Designing a minibinder for a SnoaL-like domain-containing protein

The site on this SnoaL-like domain-containing protein mixes nonpolar helical surfaces with charged side chains and exposed backbone. A binder must cover the greasy parts without burying polar groups that lack partners. All structures and binding outcomes here are computational predictions, not measurements.

Target sequence: MDTKTLIATYFEAFNAGQTDRMLDLLHDEVEHHVNEGQIRKGKDLFARFNAHMTECYRENLTDMVIFANEAGDRAAAEFVVNGTYLSTDEGLPPANGQTYRLPAGSFFTIRDGKISRVTTYYNLADWMRQVAG

Starting binder, 88 residues: GMNIDKFLEAFRIVARMYNTYVELEATPPSDRAARRRYRREIRRLARRLLADPELRDYALRLLRSGPDHMLGQDFALLREVFEEEEDQ

Predicted structure:
Amino acid sequence: MDTKTLIATYFEAFNAGQTDRMLDLLHDEVEHHVNEGQIRKGKDLFARFNAHMTECYRENLTDMVIFANEAGDRAAAEFVVNGTYLSTDEGLPPANGQTYRLPAGSFFTIRDGKISRVTTYYNLADWMRQVAG
Amino acid sequence: GMNIDKFLEAFRIVARMYNTYVELEATPPSDRAARRRYRREIRRLARRLLADPELRDYALRLLRSGPDHMLGQDFALLREVFEEEEDQ
């Protein structure tokens, strides 16, 4: 599977709520670089992160553009997160069904045909202003 | 309500403290100079939080409540460092 198809499949699985499909595309040693946060290692922590996000948020990614380098070991994606804040994510502002729209980007490494790093960026302050205001 | 700018400042300082603590824990005990630098940085960050009552309050909330998936879960030691600096 070429790199752009791999990343497209990953995001299709995200939008379909198909966590097992997402996990199958990840390297066993995957690193998840959380926006403004920690680096989480391995599929178990990735799965727990995704489950927590699904409990608190309902998100659909649109306006997707995917890039890959010639060697196919690096990729990036530009997209928009369209979301609803359903249950309070502890430590952050309280949830009350607020909707939000976030331009976002993700960056990837690929090793042995699997995603070995997912780094995601979005403007956390922008999100907070949309959901706390 | 929440002061978003102050909350984010506290969030980012706490996140940096946590990441510096991870680096400290990964540093061999024999590399005493590197370990001292990491501890010094954690203390410096704690003092920034303590200098502003609003930052202090937000930091205490973050250290107790999370969000753990962003910040981390081994906050008891970081709280201990924070309290030690408060006594200084």
């Amino acid at each position: 599977m070429d790199t752009k198809t791999l990343i497209a499949t990953y995001f299709e699985a995200f939008n379909a709520g198909q966590t097992d499909r997402m996990l199958d595309l990840l390297h066993d040693e995957v690193e998840h670089h959380v926006n403004e946060g920690q680096i989480r290692k391995g599929k178990d922590l990735f799965a727990r992160f995704n489950a927590h996000m699904t409990e608190c948020y309902r998100e659909n990614l649109t306006d997707m553009v995917i890039f890959a380098n010639e060697a196919g070991d690096r990729a990036a994606a530009e997209f928009v997160v369209n979301g609803t804040y359903l249950s309070t994510d502890e430590g952050l502002p309280p949830a009350n069904g607020q909707t939000y729209r976030l331009p976002a980007g993700s960056f990837f490494t690929i090793r042995d045909g699997k995603i070995s790093r997912v780094t995601t960026y979005y403007n956390l302050a922008d999100w907070m202003r949309q959901v706390a205001g | 309500g929440m002061n978003i700018d102050k909350f984010l400042e506290a969030f980012r300082i706490v996140a940096r403290m946590y990441n510096t603590y991870v680096e400290l824990e990964a540093t061999p005990p024999s590399d005493r100079a590197a370990r001292r630098r990491y501890r010094r940085e954690i203390r410096r960050l704690a003092r920034r939080l303590l200098a502003d009552p609003e930052l202090r309050d937000y930091a205490l909330r973050l250290l107790r409540s999370g969000p753990d998936h962003m910040l981390g879960q081994d906050f008891a030691l970081l709280r201990e460092v924070f309290e030690e600096e408060e006594d200084q």

Initially, the binder's first helix lies against the target's Leu124 to Ala132 stretch, while a binder loop around His69 and Met70 meets target Gln38. Each step mutates the parent sequence, meaning the best binder so far.

Step 1. The L8F+P67Y+H69Y variant is predicted to bind far less well than the parent sequence. Binder Leu8 originally rests on target Leu124, Ala125 and Met128, Pro67 on target Gly91 and Leu92, and His69 on target Phe49 and His52. Larger rings may crowd these sites, but no reliable pose emerges to show it.

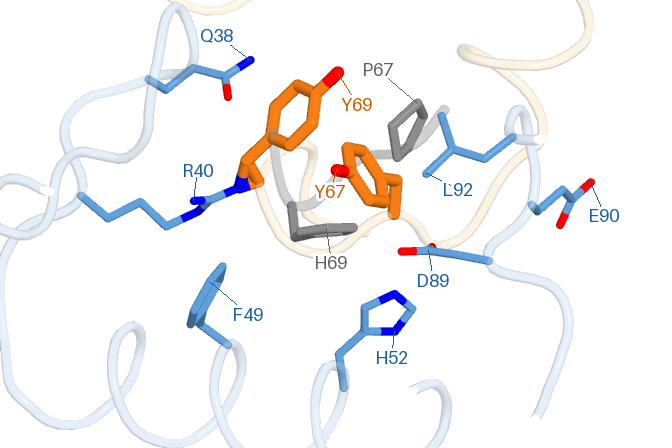
H69Y and P67Y near target Gln38, Phe49, His52 and Leu92, with old side chains gray, new ones orange and target residues blue. In every panel, a dashed line is a polar contact in that particular model; the text follows the consensus of the predictions, so the two can differ.

Step 2. Engineered into the parent sequence, I4V+F7L+L71I loosens predicted binding. The shorter Val4 keeps target Met128 but loses Arg129 and Ala132, while Leu7 adds target Pro93 and Ile71 reaches target Arg48. The binder shifts, and its Met70 loses a backbone hydrogen bond to target Gln38. These losses may outweigh the gains.

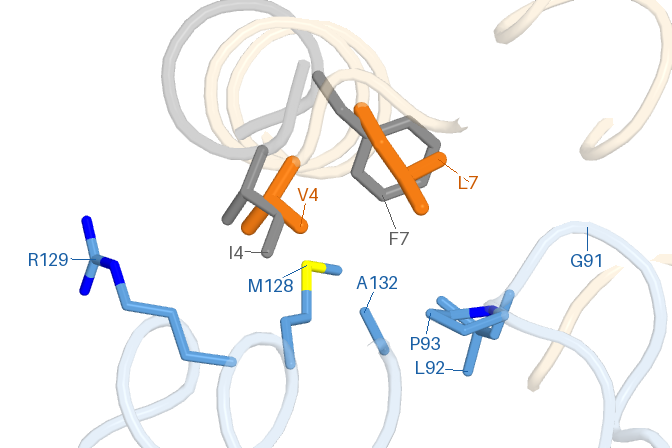
F7L and I4V beside target Leu92, Pro93, Met128, Arg129 and Ala132.

Step 3. L8P+L62V+S65G is likely to be highly detrimental to binding, and the model cannot place the binder with confidence. Binder Leu62 and Ser65 only graze the target, whereas Leu8 packs against it from within a helix. Proline lacks the amide hydrogen that a helix needs, making it the natural suspect, though it is not tested alone.

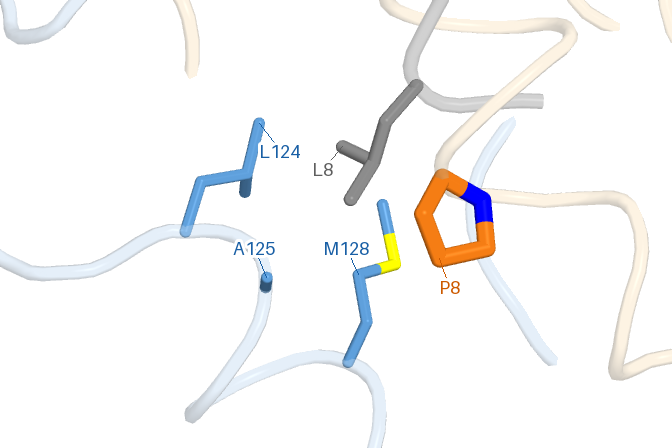
L8P beside target Leu124, Ala125 and Met128.

Step 4. In this model, I4Y+F7Q+R12Y appears to leave the binder much worse at binding. The mutations enlarge Ile4, put a polar amide where Phe7 covers target Leu92 and Met128, and remove Arg12's salt bridge to target Glu36. Any could contribute, and no dependable pose is available to tell them apart.

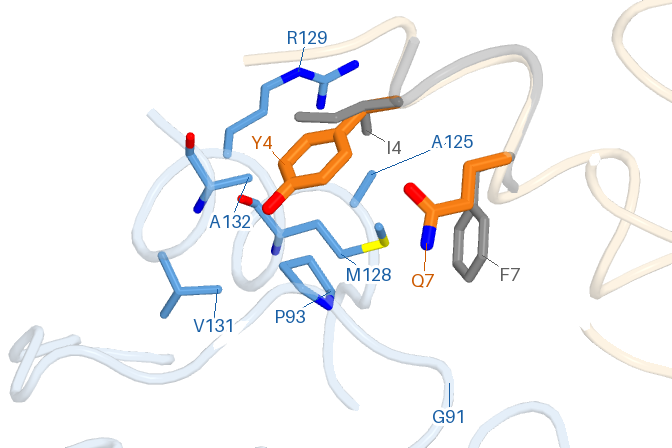
I4Y and F7Q, with the variant laid onto the earlier pose, near target Pro93, Met128, Arg129 and Ala132.

Step 5. For predicted binding, F11I+A15K+L62N is a large setback. Binder Phe11 lies on target Glu36 and Leu124, but Ile11 makes no lasting contact, and Asn62 remains peripheral. As the pose shifts, Lys15 pairs with target Glu36 and binder Arg12 lets go of it. Exchanging salt bridges probably does little to repay the lost packing.

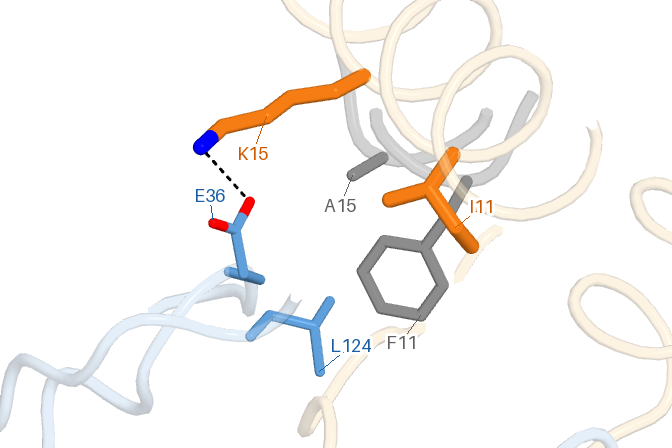
F11I and A15K near target Glu36 and Leu124.

Step 6. When F7Y+R12Y+L62K is introduced, predicted binding declines steeply, leaving no trustworthy pose. Tyr7 adds a hydroxyl to a ring that faced nonpolar target Leu92 and Met128, Tyr12 gives up the salt bridge to target Glu36, and Lys62 adds charge at the margin. Their separate effects are unresolved.

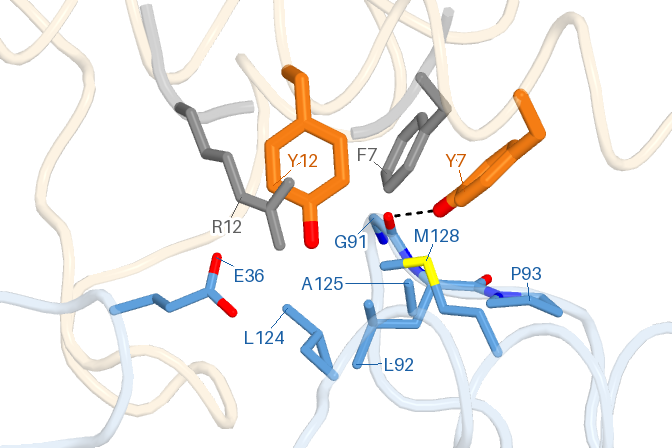
F7Y and R12Y near target Glu36, Leu92 and Met128.

Step 7. The L62S+M70N+L71I variant falls far short of the parent sequence in predicted binding. The binder moves, and none of the new residues holds a stable contact. Met70 had packed on target Val34 and paired with the backbone of target Gln38, so losing that attachment may matter most. The starting binder remains the parent.

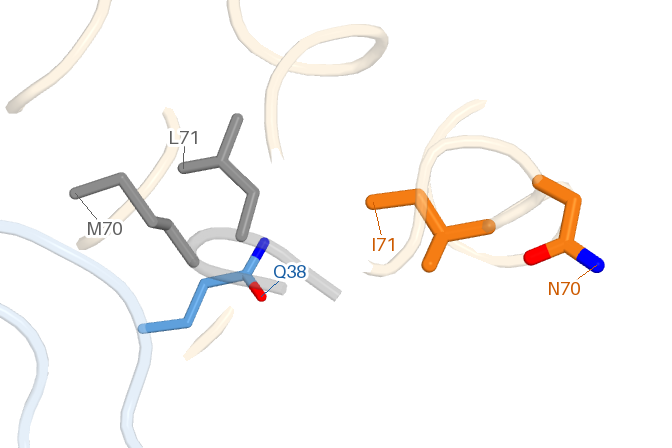
M70N and L71I near target Gln38, with the old binder laid onto the new pose.

Step 8. Engineered into the parent sequence, M70R roughly preserves predicted binding. The pose shifts, and Arg70 leaves target Val34 and Gln38 for a pocket lined by target Met53, Tyr57 and Trp127. It forms a salt bridge with target Glu59 and hydrogen bonds with target Tyr100 and Tyr122. The cost of burying a charge, along with contacts lost by binder Pro67 and His69, may cancel these gains. The mutation is not kept.

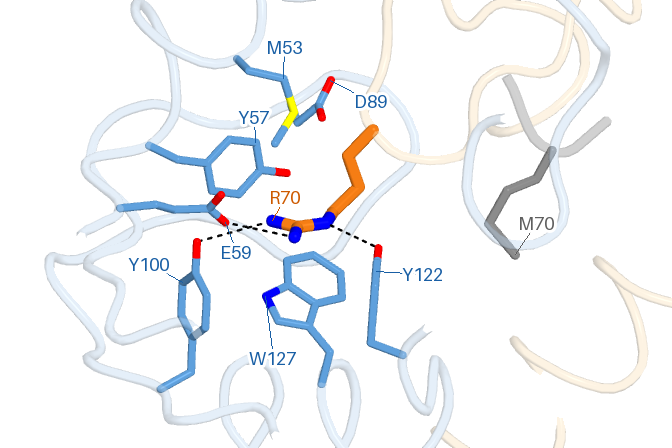
M70R among target Met53, Tyr57, Glu59 and Trp127, with the old binder laid onto the new pose.

Step 9. H69S is likely to benefit binding, and it joins the parent sequence. His69 packs on target Phe49 and His52 and hydrogen-bonds to target Gln38 and Asp89, while Ser69 makes only glancing contact. Yet the pose rearranges. Binder Met70 now fills the pocket of target Met53, Tyr57, Tyr122 and Trp127, Asp68 pairs with target Arg40, and Leu71 covers target Leu92 and Leu124. Binder Phe11 also gains target Met128, although Arg12 loses its salt bridge. The smaller side chain seems to let its neighbors settle more favorably.

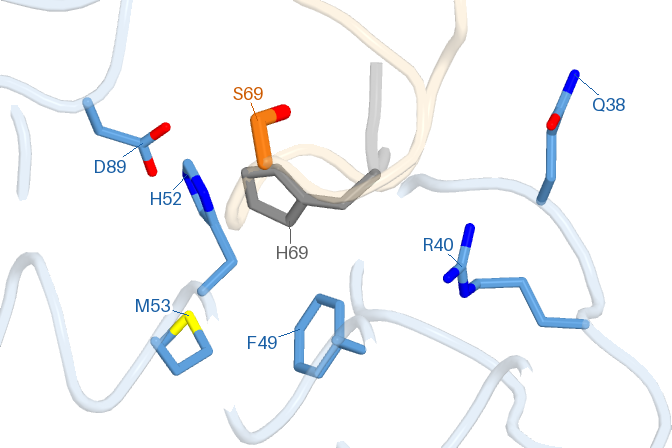
H69S near target Gln38, Phe49, His52 and Asp89.

Step 10. In this model, L62H+D68P+L71R appears to make binding far worse, and no credible pose results. Proline cannot replace Asp68's salt bridge to target Arg40, and Arg71 brings charge to where leucine covered target Leu92 and Leu124. Both seem likelier causes than the marginal His62, though none is isolated.

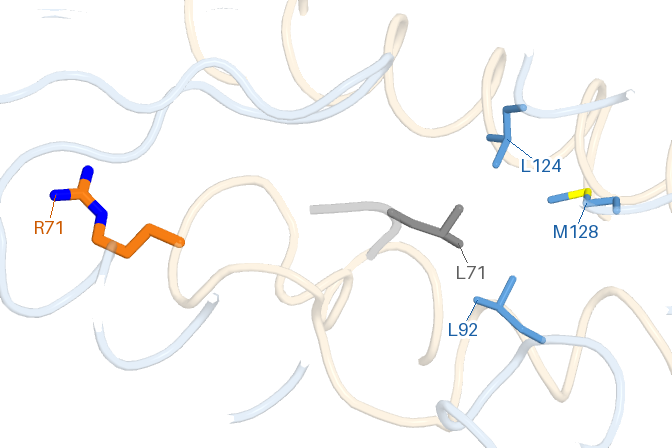
L71R, with the variant laid onto the earlier pose, near target Leu92, Leu124 and Met128.

Step 11. For predicted binding, M70R is now a large loss. Arg70 again occupies the pocket and pairs with target Glu59, but lacks methionine's contact with target Leu92, and binder Ile4 loses target Arg129. In step 8, arginine replaced a methionine lying outside the pocket. Here it displaces one already inside, and its polar bonds probably fail to repay the cost of shedding water.

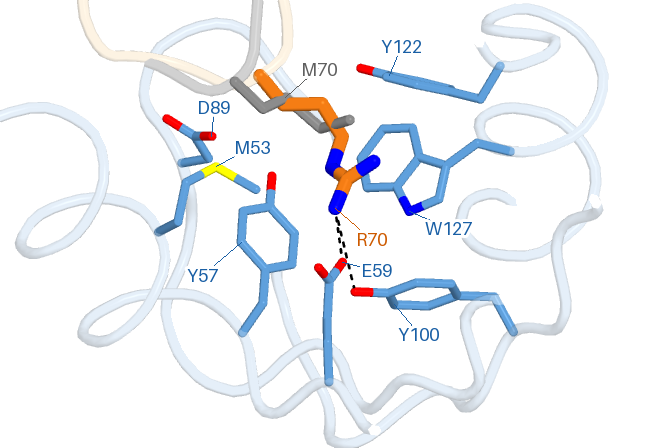
M70R among target Met53, Tyr57, Glu59, Tyr100 and Trp127.

Step 12. When L71Y is introduced, predicted binding declines. Tyr71 retains target Leu92 and Leu124, adds Glu36 and Gly37, and hydrogen-bonds to the backbone of target Asn35. However, binder Pro67 and Asp68 both lose their bonds to target Arg40. The larger ring apparently makes its contacts at the expense of the surrounding loop.

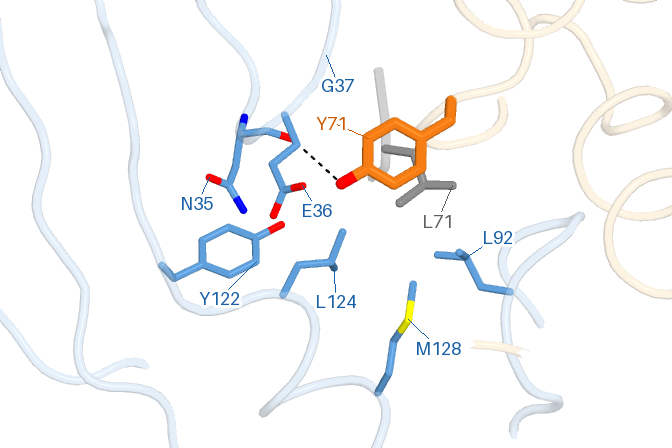
L71Y near target Asn35, Glu36, Leu92 and Leu124.

Step 13. The R61Q variant's predicted binding parallels that of the parent sequence. Arg61 only brushes target Gly91, whereas Gln61 packs against it and hydrogen-bonds to the backbone of target Leu92. That bond may simply replace one with water. The parent is unchanged.

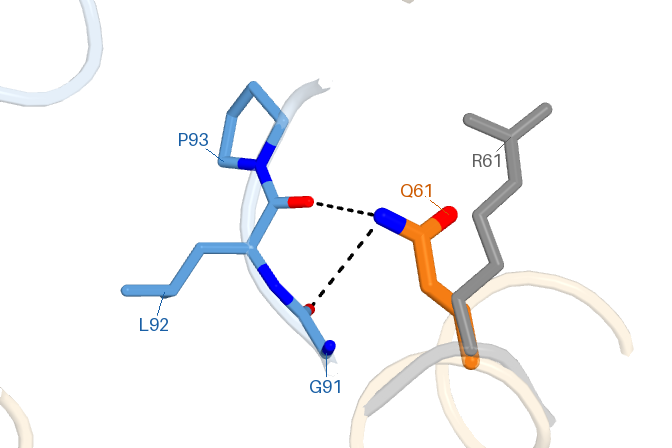
R61Q beside target Gly91, Leu92 and Pro93.

Step 14. Engineered into the parent sequence, R61Q+S65A+Q73V tightens predicted binding, and all three mutations are carried forward. Gln61 repeats its contacts from step 13, and Ala65, like serine, just skims target Glu90 and Gly91. Val73 stays on target Gly37 but gives up glutamine's hydrogen bond to the backbone of target Glu36. Since R61Q alone is neutral, the gain probably involves one or both of the others, but the contacts do not explain it.

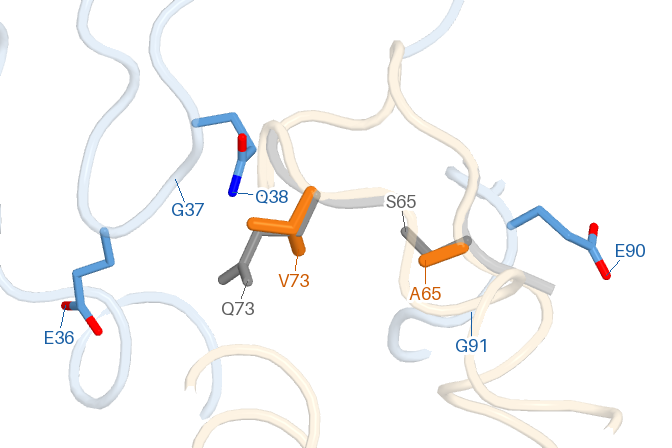
Q73V and S65A near target Glu36, Gly37, Glu90 and Gly91.

Step 15. M2L+Y18T+M70I is likely to be detrimental to binding. Leu2 trades target Pro93 for Ala132, and Thr18 loses tyrosine's hydrogen bond to target Gln38. Ile70 stays in the pocket but misses target Leu92 and Tyr122, suggesting that a branched chain fits less fully than flexible methionine. Contacts also change along the binder's first helix, so no single mutation can be blamed.

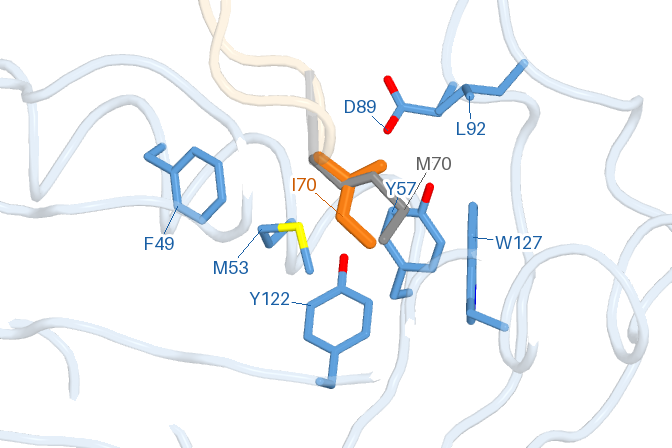
M70I among target Met53, Tyr57, Leu92, Tyr122 and Trp127.

Step 16. In this model, L8F+Y18F+R64M appears to weaken binding. Phe8 keeps target Ala125 and Met128 but loses Arg129, and Phe18 lacks the hydroxyl to bond with target Gln38. Met64 still lies against target Glu90. Binder Asp5 also loses its salt bridge to target Arg129, so several small losses may be adding up.

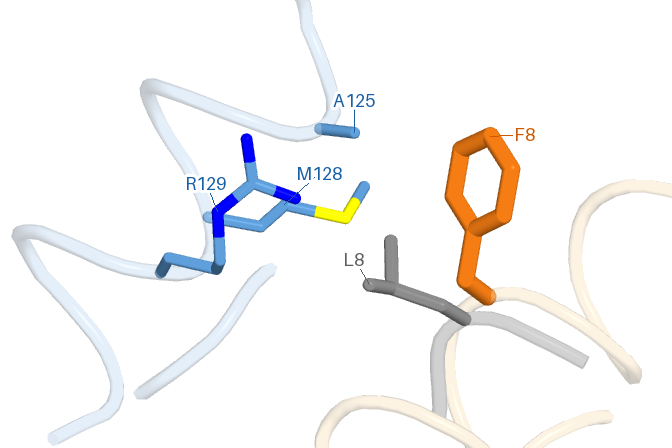
L8F beside target Ala125, Met128 and Arg129.

Step 17. For predicted binding, R64L is a step backward. Arg64 packs on target Glu90, which leucine hardly reaches, and binder Leu8 and Phe11 lose contact with target Arg129 and Met128, respectively. A long, positive side chain may suit this acidic neighbor, consistent with step 16, although no salt bridge is seen.

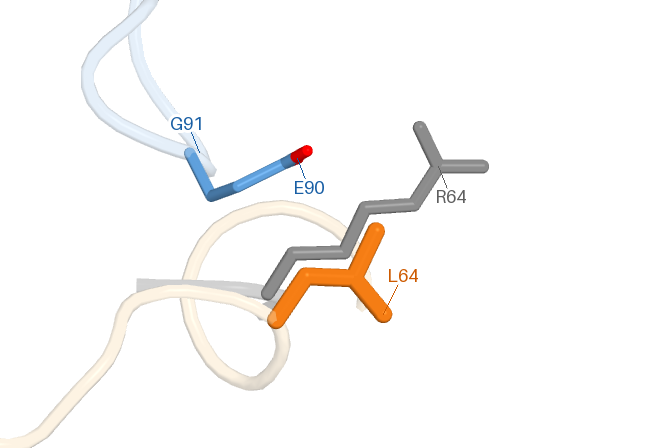
R64L near target Glu90 and Gly91.

Step 18. When D5E is introduced, predicted binding holds steady. Glu5 forms the same salt bridge to target Arg129 as Asp5, suggesting that charge matters more than length here. The parent sequence keeps aspartate.

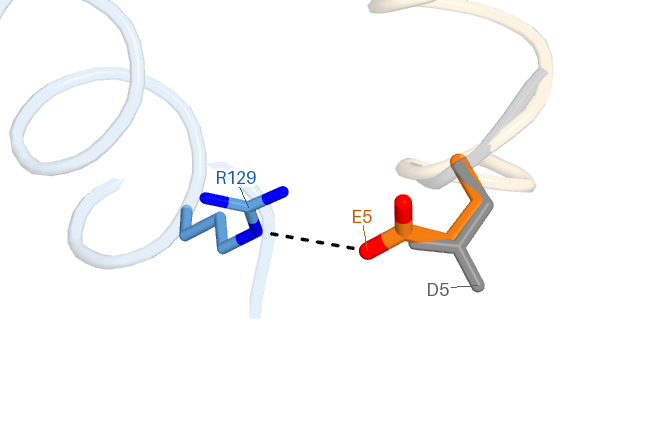
D5E beside target Arg129.

The best design is the one from step 14, combining R61Q+S65A+H69S+Q73V. Its interface is modelled with confidence, and it is predicted to bind far better than the starting binder.

Final sequence: GMNIDKFLEAFRIVARMYNTYVELEATPPSDRAARRRYRREIRRLARRLLADPELRDYALQLLRAGPDSMLGVDFALLREVFEEEEDQ

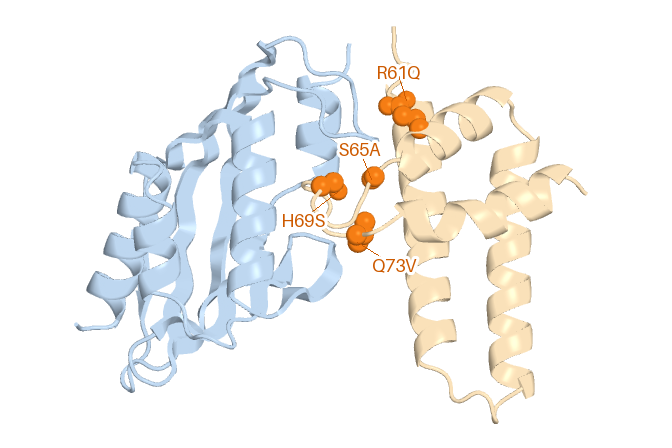
The final complex, with the target pale blue, the binder pale orange and side chains that differ from the start as orange spheres.

For this target, the predictions favor a binder loop that places flexible, uncharged Met70 in the pocket of target Met53, Tyr57, Tyr122 and Trp127. Around it, they favor small Ser69, acidic Asp68 facing target Arg40 and Arg48, and aliphatic Leu71 on target Leu92 and Leu124. The backbones of binder Pro67 and Gly72 bond to target Arg40 and Gln38, respectively.

On the binder's first helix, the favored design covers target Met128 and its surroundings with nonpolar Ile4, Phe7, Leu8 and Phe11, though these are only varied in combinations. At the edges, it has an acid at position 5 for target Arg129, Tyr18 for target Gln38 and Arg64 beside target Glu90. Gln61, Ala65 and Val73 are supported as a set.

The predictions argue against arginine at binder position 70 once methionine fills the pocket, tyrosine at 71 and leucine at 64. Less directly, they discourage proline or polar groups in the helix's nonpolar face. An added contact is worth judging by what it does to the contacts around it.